# Fitting a nanobody to the strand and loop of a YozE family protein

The surface this nanobody covers runs from a short strand near the target's N-terminus, across a loop carrying an isoleucine and a tryptophan, to the neighbouring helices. The target is a YozE family protein from Paraburkholderia, or possibly one domain of it. All structures and binding outcomes here come from computation, and none is measured.

Target sequence: MSVNMVISFQTWIRTQTERDDPVGRLARDVSVDDRAPEGIWKANWLDYLMLRNASLVAMAAFEEAWREYRVLFLDKYR

Starting nanobody: QVQLQESGGGLVQPGGSLTLSCAASGYTSSLYESGWFRQAPGKENEGVAAINLRSGSTTYADSVKGRFTISRDNAKDTVYLRMNSLKPEDTAIYYCASLPRASVGDFLEVYWGQGTQVTVSS

Predicted starting complex, target first:
Amino acid sequence: MSVNMVISFQTWIRTQTERDDPVGRLARDVSVDDRAPEGIWKANWLDYLMLRNASLVAMAAFEEAWREYRVLFLDKYR
Amino acid sequence: QVQLQESGGGLVQPGGSLTLSCAASGYTSSLYESGWFRQAPGKENEGVAAINLRSGSTTYADSVKGRFTISRDNAKDTVYLRMNSLKPEDTAIYYCASLPRASVGDFLEVYWGQGTQVTVSS
């Protein structure tokens, strides 16, 4: 039996709005959108960004943000 | 509160099929979303597929779209991952994860199974 208390990507990215880089820009854009995914699944975020017609720069920023998020919260469990 | 048990892993040849099961027990009425992660040695944990237990809506990693199907059986509190056209790169330990809708403050309670090995070998 295993349970983890984790922050969702949405919660984490909303703490990144002060960054002066593409991740910060992404954070500011998604923080004002109540359609942002709530769970722990990367694919939900990819679908969401596709529906918003995210640019290649925005998609790259998302990939970097997700990698940082996983190191902090999800990759601790195997 | 909630316990998850995976089953259905094993050894299969490339092109083969397997179906994984994730049986939930305990306080399962709180669960909102369920899905599968996988991890191969030396690689990052990858979310494979997820299903919203209320709506039935599904999502898939690009690496498995068209080959894997996630589904649920509400009467059995069980989620399935049907894996077709298996490739060596699908080799991993597959973990079931489930979570309730409600957060605890800023945190989500994520329940994990213990994992089931899938090995795809020529």
């Amino acid at each position: 039996m295993s349970v983890n208390m984790v922050i969702s990507f949405q919660t984490w990215i909303r703490t990144q709005t002060e960054r002066d880089d593409p991740v910060g820009r992404l954070a500011r854009d998604v923080s004002v959108d109540d359609r942002a995914p709530e769970g722990i699944w990367k694919a939900n975020w990819l679908d969401y960004l596709m529906l918003r017609n995210a640019s290649l720069v925005a998609m790259a920023a998302f990939e970097e943000a997700w990698r940082e998020y996983r190191v902090l919260f999800l990759d601790k469990y195997r | 509160q909630v316990q998850l048990q995976e089953s259905g892993g094993g050894l299969v040849q490339p092109g083969g099929s397997l179906t994984l099961s994730c049986a939930a027990s305990g306080y399962t009425s709180s669960l909102y979303e369920s899905g599968w992660f996988r991890q191969a040695p030396g690689k990052e944990n990858e979310g494979v597929a997820a299903i919203n237990l209320r709506s039935g809506s599904t999502t898939y990693a690009d690496s498995v779209k068209g080959r894997f199907t996630i589904s649920r059986d509400n009467a059995k509190d069980t989620v399935y991952l049907r894996m077709n056209s298996l490739k060596p790169e699908d080799t991993a330990i597959y973990y079931c994860a489930s979570l309730p809708r409600a957060s605890v403050g800023d945190f989500l309670e994520v329940y994990w199974g213990q994992g089931t090995q899938v090995t795809v070998s020529s």

Residues are numbered sequentially along each chain, without an antibody numbering scheme. At the outset, the binder's Leu108, Val110 and Trp112 form backbone hydrogen bonds with the target's Val6, Asn4 and Ser2, while binder residues Glu33, Phe37 and Ala50 gather around target Trp41. Each candidate is made from, and compared with, the current lead, the best design so far.

## CDR3 and CDR1, from the strand to Trp41

What does isoleucine in place of the binder's Leu108 do? The modelled interface improves, and this candidate becomes the current lead. Both residues make a backbone hydrogen bond with target Val6 and rest against Ser8, so the contacts do not explain the gain. Isoleucine branches close to the backbone, which may favor the extended shape needed for strand pairing.

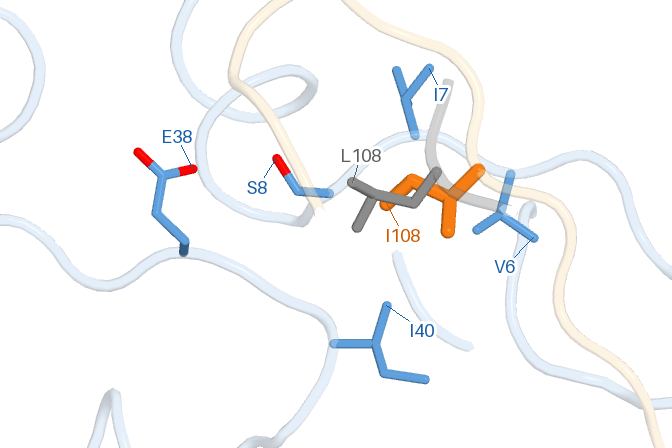
Isoleucine (orange) in place of binder Leu108 (gray), with target Val6, Ile7, Ser8, Glu38 and Ile40 in blue. These views use one predicted model apiece and draw its polar contacts as dashes; the discussion ignores those that don't recur across predictions.

How does threonine in place of Gly35, in CDR1, fare? The modelled interface deteriorates sharply, so glycine stays. Glycine only grazes target Trp41, and with threonine the nanobody has no reliably predicted placement. The absence of a side chain may be what leaves room for the tryptophan.

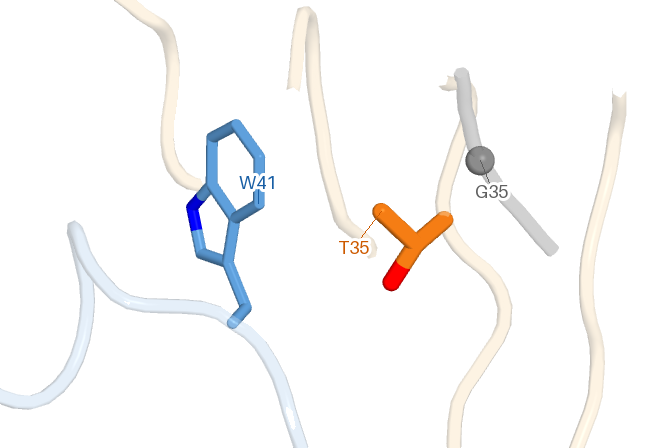
Threonine in place of binder Gly35, with target Trp41.

And threonine in place of nearby Glu33? The modelled interface deteriorates, and the current lead keeps glutamate. Both hydrogen-bond to target Trp41, but only glutamate also lies against it, suggesting that its length is useful. Several CDR3 contacts shift too, including the loss of a hydrogen bond from binder Gly105 to target Thr11.

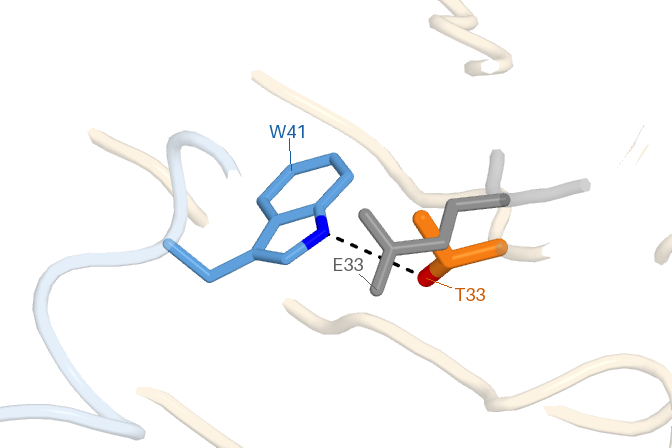
Threonine in place of binder Glu33, with target Trp41.

What comes of leucine in place of Val110, in CDR3? The modelled interface improves, making this the current lead. Leucine preserves valine's backbone bond to target Asn4 and its contact with Ile40, and also reaches Val6. The extra carbon probably helps bridge these two hydrophobic residues.

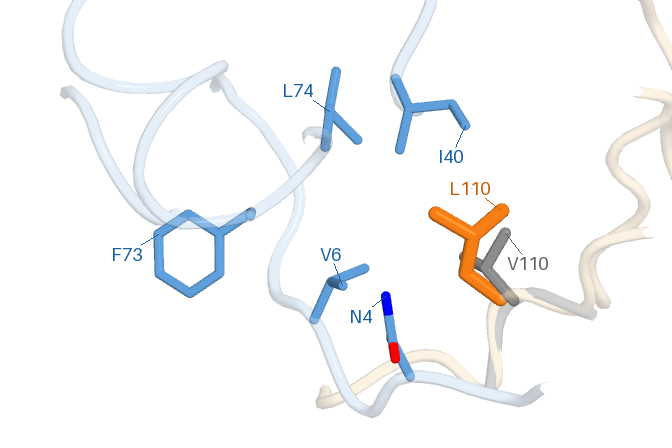
Leucine in place of binder Val110, with target Asn4, Val6, Ile40, Phe73 and Leu74.

Does valine in place of the binder's Phe107 make a difference? The modelled interface is essentially unchanged, and the replacement is not kept. Phenylalanine covers target Met5 and Ile7, whereas valine reaches only Met5. The ring and its contact with Ile7 appear dispensable.

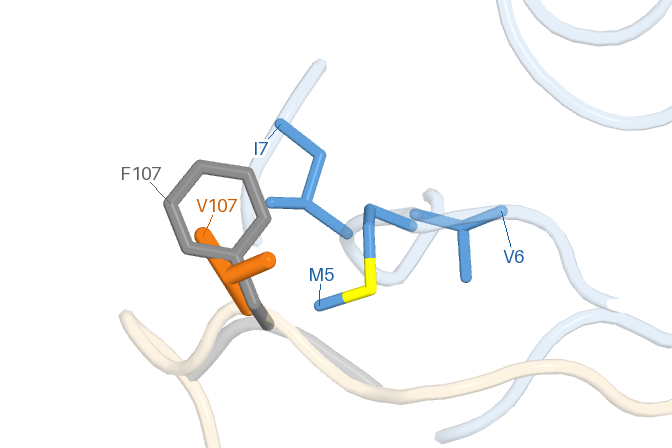
Valine in place of binder Phe107, with target Met5, Val6 and Ile7.

## The helix at Asn44 and the paired strands

What happens with asparagine in place of Thr59, in CDR2, together with methionine in place of Phe107? The modelled interface improves, and both enter the current lead. Like threonine, asparagine sits against target Ala43 and Asn44 and hydrogen-bonds to Asn44. Methionine retains Met5 but gives up Ile7, and elsewhere binder Glu44 loses a salt bridge to target Arg67. These contacts offer no clear reason for the gain, and neither replacement can be credited alone.

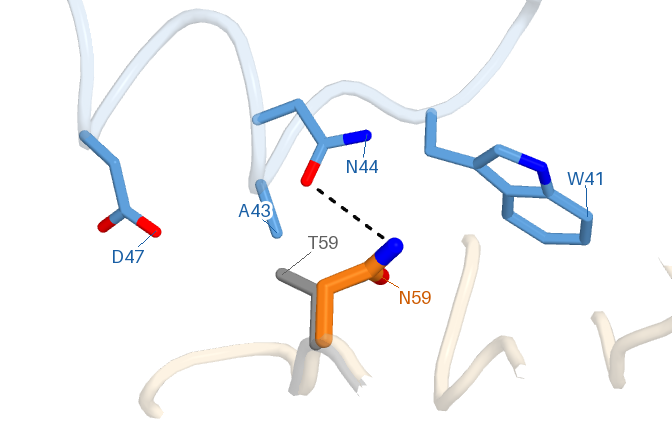
Asparagine in place of binder Thr59, with target Trp41, Ala43, Asn44 and Asp47.

What about aspartate in place of the binder's Glu33, paired with proline in place of Leu110? The modelled interface deteriorates severely, and neither is adopted. In the current lead, these positions hold target Trp41 and the Asn4, Val6 and Ile40 cluster, respectively; this candidate yields no dependable binding arrangement. Proline lacks the backbone NH used in strand pairing, and aspartate has less reach than glutamate, so either or both could be responsible.

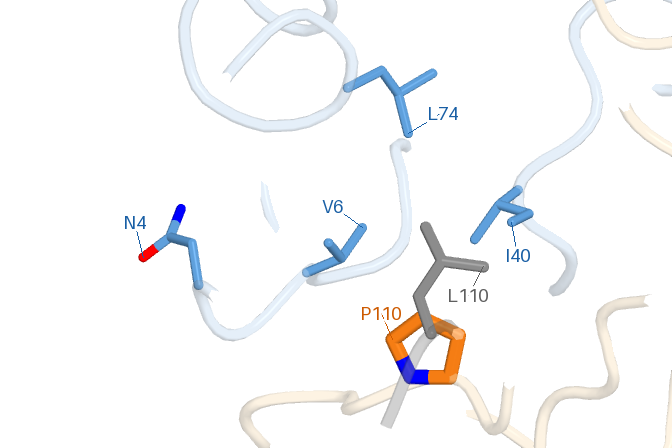
Proline in place of binder Leu110, with target Asn4, Val6, Ile40 and Leu74.

How does histidine in place of Tyr111, in CDR3, compare? The modelled interface holds steady, and tyrosine remains. Either ring leans on target Val3, which suggests that the smaller one covers it adequately.

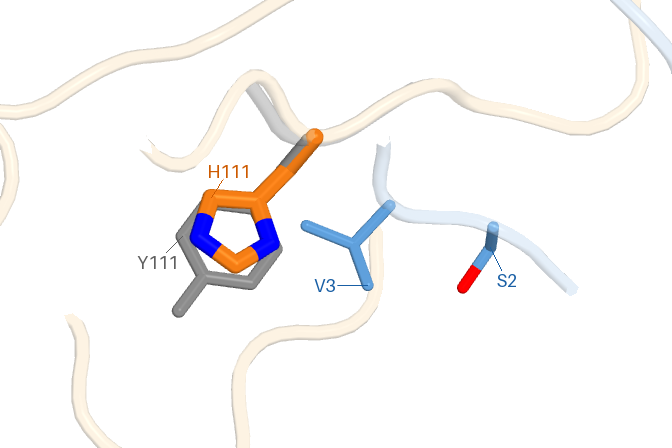
Histidine in place of binder Tyr111, with target Ser2 and Val3.

## Trp41 and the length of CDR3

What follows from phenylalanine in place of Ala50, in CDR2? The modelled interface deteriorates greatly, and the candidate is dropped. Alanine touches target Trp41, while phenylalanine touches both Trp41 and Asn44. Despite some new contacts elsewhere, binder Asn45 loses its hydrogen bond to the backbone of target Leu74, and binder Val104 leaves Arg14. A broad, rigid ring may push the partners out of alignment.

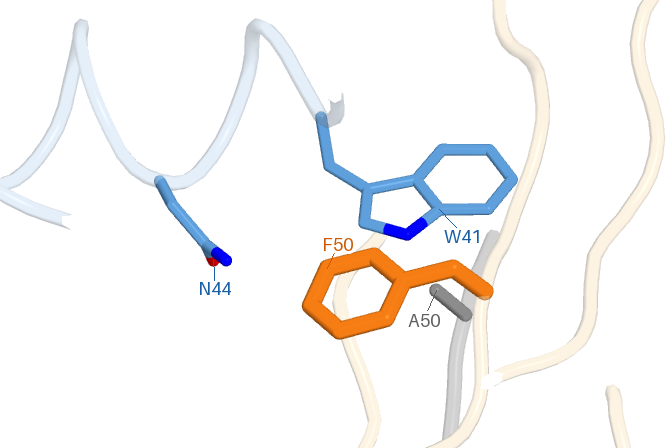
Phenylalanine in place of binder Ala50, with target Trp41 and Asn44.

Does isoleucine in place of Val104, in CDR3, change matters? The modelled interface stays about level, so valine is retained. Both lie against target Gln10 and Arg14, and the added carbon finds no new partner.

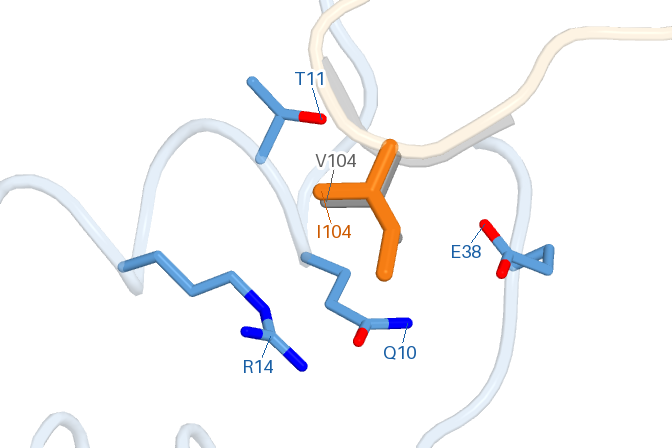
Isoleucine in place of binder Val104, with target Gln10, Thr11, Arg14 and Glu38.

What does isoleucine in place of the binder's Leu110 bring? The modelled interface deteriorates sharply, and leucine stays. The backbone bond to target Asn4 and the contacts with Val6 and Ile40 all survive, although binder Val104 loses Arg14. So large a drop is hard to explain from the contacts. Perhaps branching beside the backbone fits poorly here, which would also agree with leucine outperforming valine.

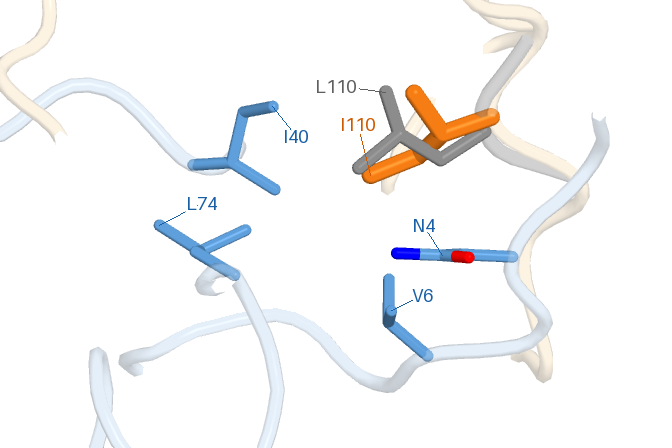
Isoleucine in place of binder Leu110, with target Asn4, Val6, Ile40 and Leu74.

And glutamine in place of the binder's Glu109? The modelled interface is much the same, and the current lead stands. Both side chains rest on target Met5, so the negative charge seems to contribute little.

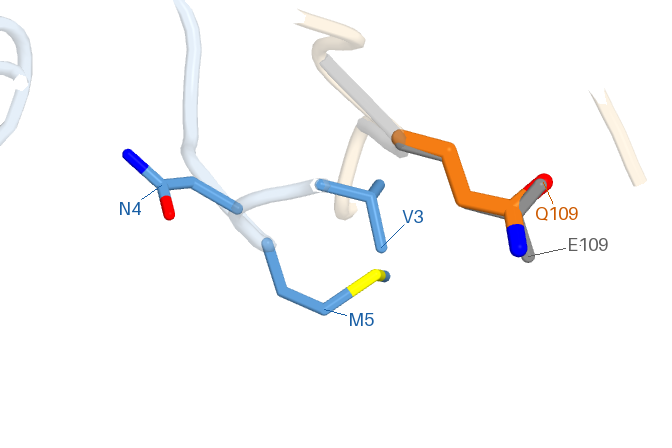
Glutamine in place of binder Glu109, with target Val3, Asn4 and Met5.

How does phenylalanine in place of the binder's Ile108 turn out? The modelled interface deteriorates, leaving isoleucine in position. In the current lead, isoleucine touches target Val6, Ile7 and Ser8. Phenylalanine keeps the backbone bond to Val6 but misses Ser8, and binder Val104 again parts from Arg14. A compact side chain branched near the backbone probably sits better along this strand.

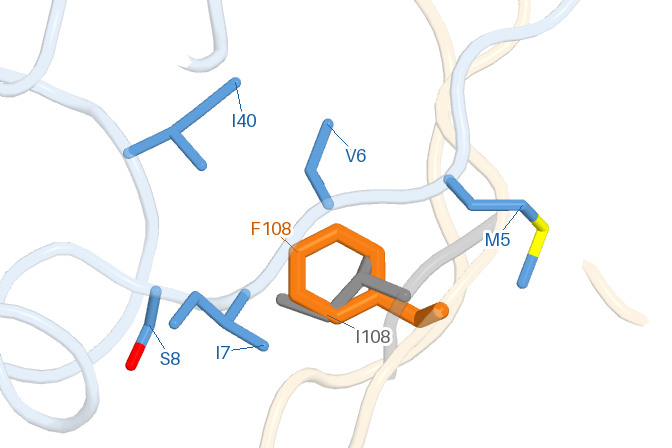
Phenylalanine in place of binder Ile108, with target Met5, Val6, Ile7, Ser8 and Ile40.

## Around Ile40, Trp41 and Asp47

What is the effect of methionine in place of the binder's Ala50? The modelled interface improves, and this candidate takes over as the current lead. Methionine contacts target Trp41, as alanine does. Binder Leu99 now meets that ring too, and binder Asn59 trades some packing on Asn44 for a hydrogen bond to Asp47. A slender, flexible side chain may fill space that phenylalanine cannot occupy comfortably.

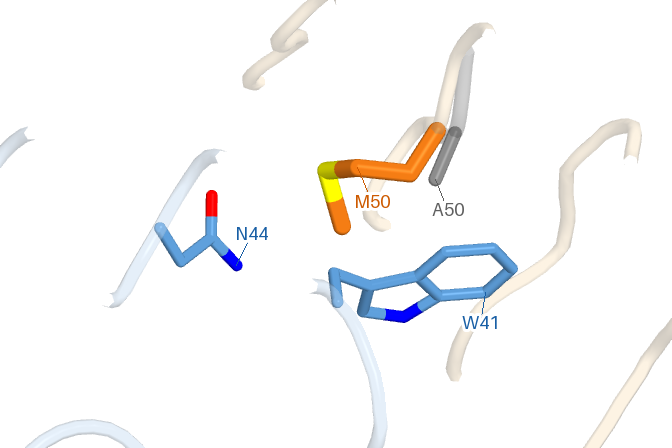
Methionine in place of binder Ala50, with target Trp41 and Asn44.

What do threonine in place of Val104 and phenylalanine in place of Leu110 do together in CDR3? The modelled interface deteriorates heavily, and both are discarded. Valine's contacts with target Gln10 and Arg14 vanish, as threonine finds no lasting partner. Phenylalanine keeps the backbone bond and Val6 but packs against Asn4 instead of Ile40. Added polarity at one site or bulk at the other could be the cause.

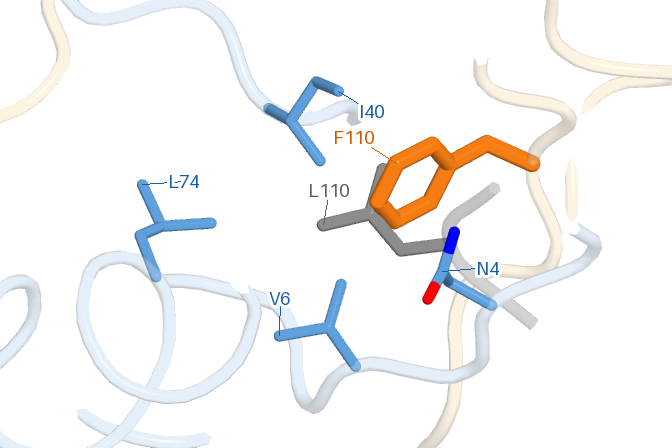
Phenylalanine in place of binder Leu110, with target Asn4, Val6, Ile40 and Leu74.

How does tyrosine in place of the binder's Asn59 perform? The modelled interface deteriorates by a wide margin, so asparagine stays. In the current lead, it hydrogen-bonds to target Asn44, Asp47 and the backbone of Ala43. Tyrosine touches the same residues but makes none of those bonds, suggesting that this helix prefers a small polar partner.

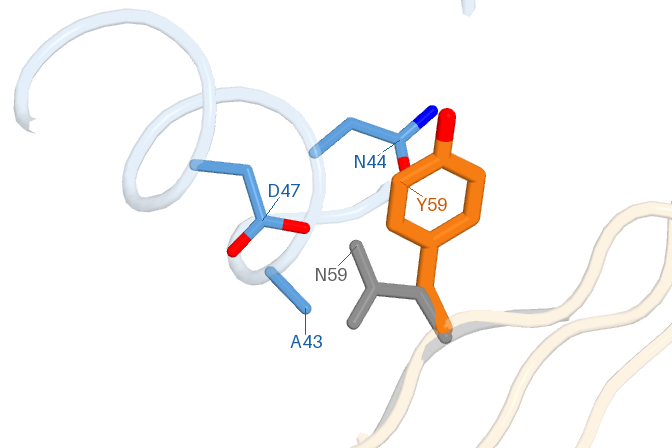
Tyrosine in place of binder Asn59, with target Ala43, Asn44 and Asp47.

## The whole interface

The best design overall carries Met50, Asn59, Met107, Ile108 and Leu110. Its modelled interface is confidently predicted and improves greatly on the starting one.

Final nanobody: QVQLQESGGGLVQPGGSLTLSCAASGYTSSLYESGWFRQAPGKENEGVAMINLRSGSTNYADSVKGRFTISRDNAKDTVYLRMNSLKPEDTAIYYCASLPRASVGDMIELYWGQGTQVTVSS

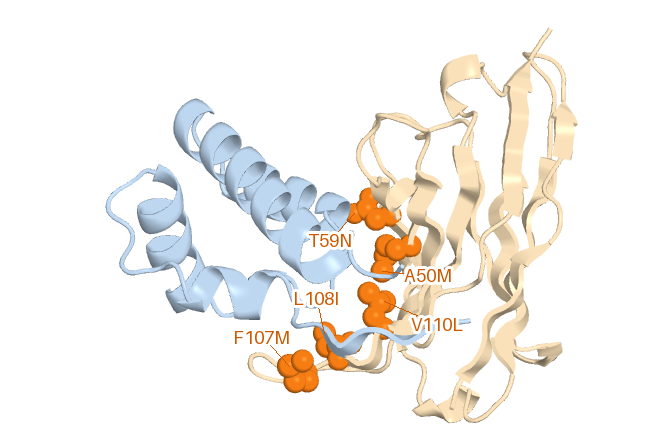
The final complex, with the target in pale blue, the binder in pale orange and side chains that differ from the start as orange spheres.

The predictions favor a binder that pairs its backbone with target Ser2, Asn4 and Val6 through positions 112, 110 and 108. Isoleucine suits 108, while leucine suits 110, where it spans Val6 and Ile40. Positions 107, 109 and 111 appear more tolerant, and 104 accepts valine or isoleucine.

Around target Trp41, the models prefer glutamate at binder position 33, glycine at 35 and flexible methionine at 50, with Phe37 and Leu99 also packing against the ring. At 59, they favor a small hydrogen-bonding side chain facing Asn44 and Asp47. The binder's framework completes the interface at target Arg70, Leu74, Tyr77 and Arg78.

The predictions argue against aromatic rings at 50, 59 and 108, threonine at 33 or 35, and isoleucine at 110. Proline and phenylalanine at 110 are also suspect, though each appears only alongside a second replacement.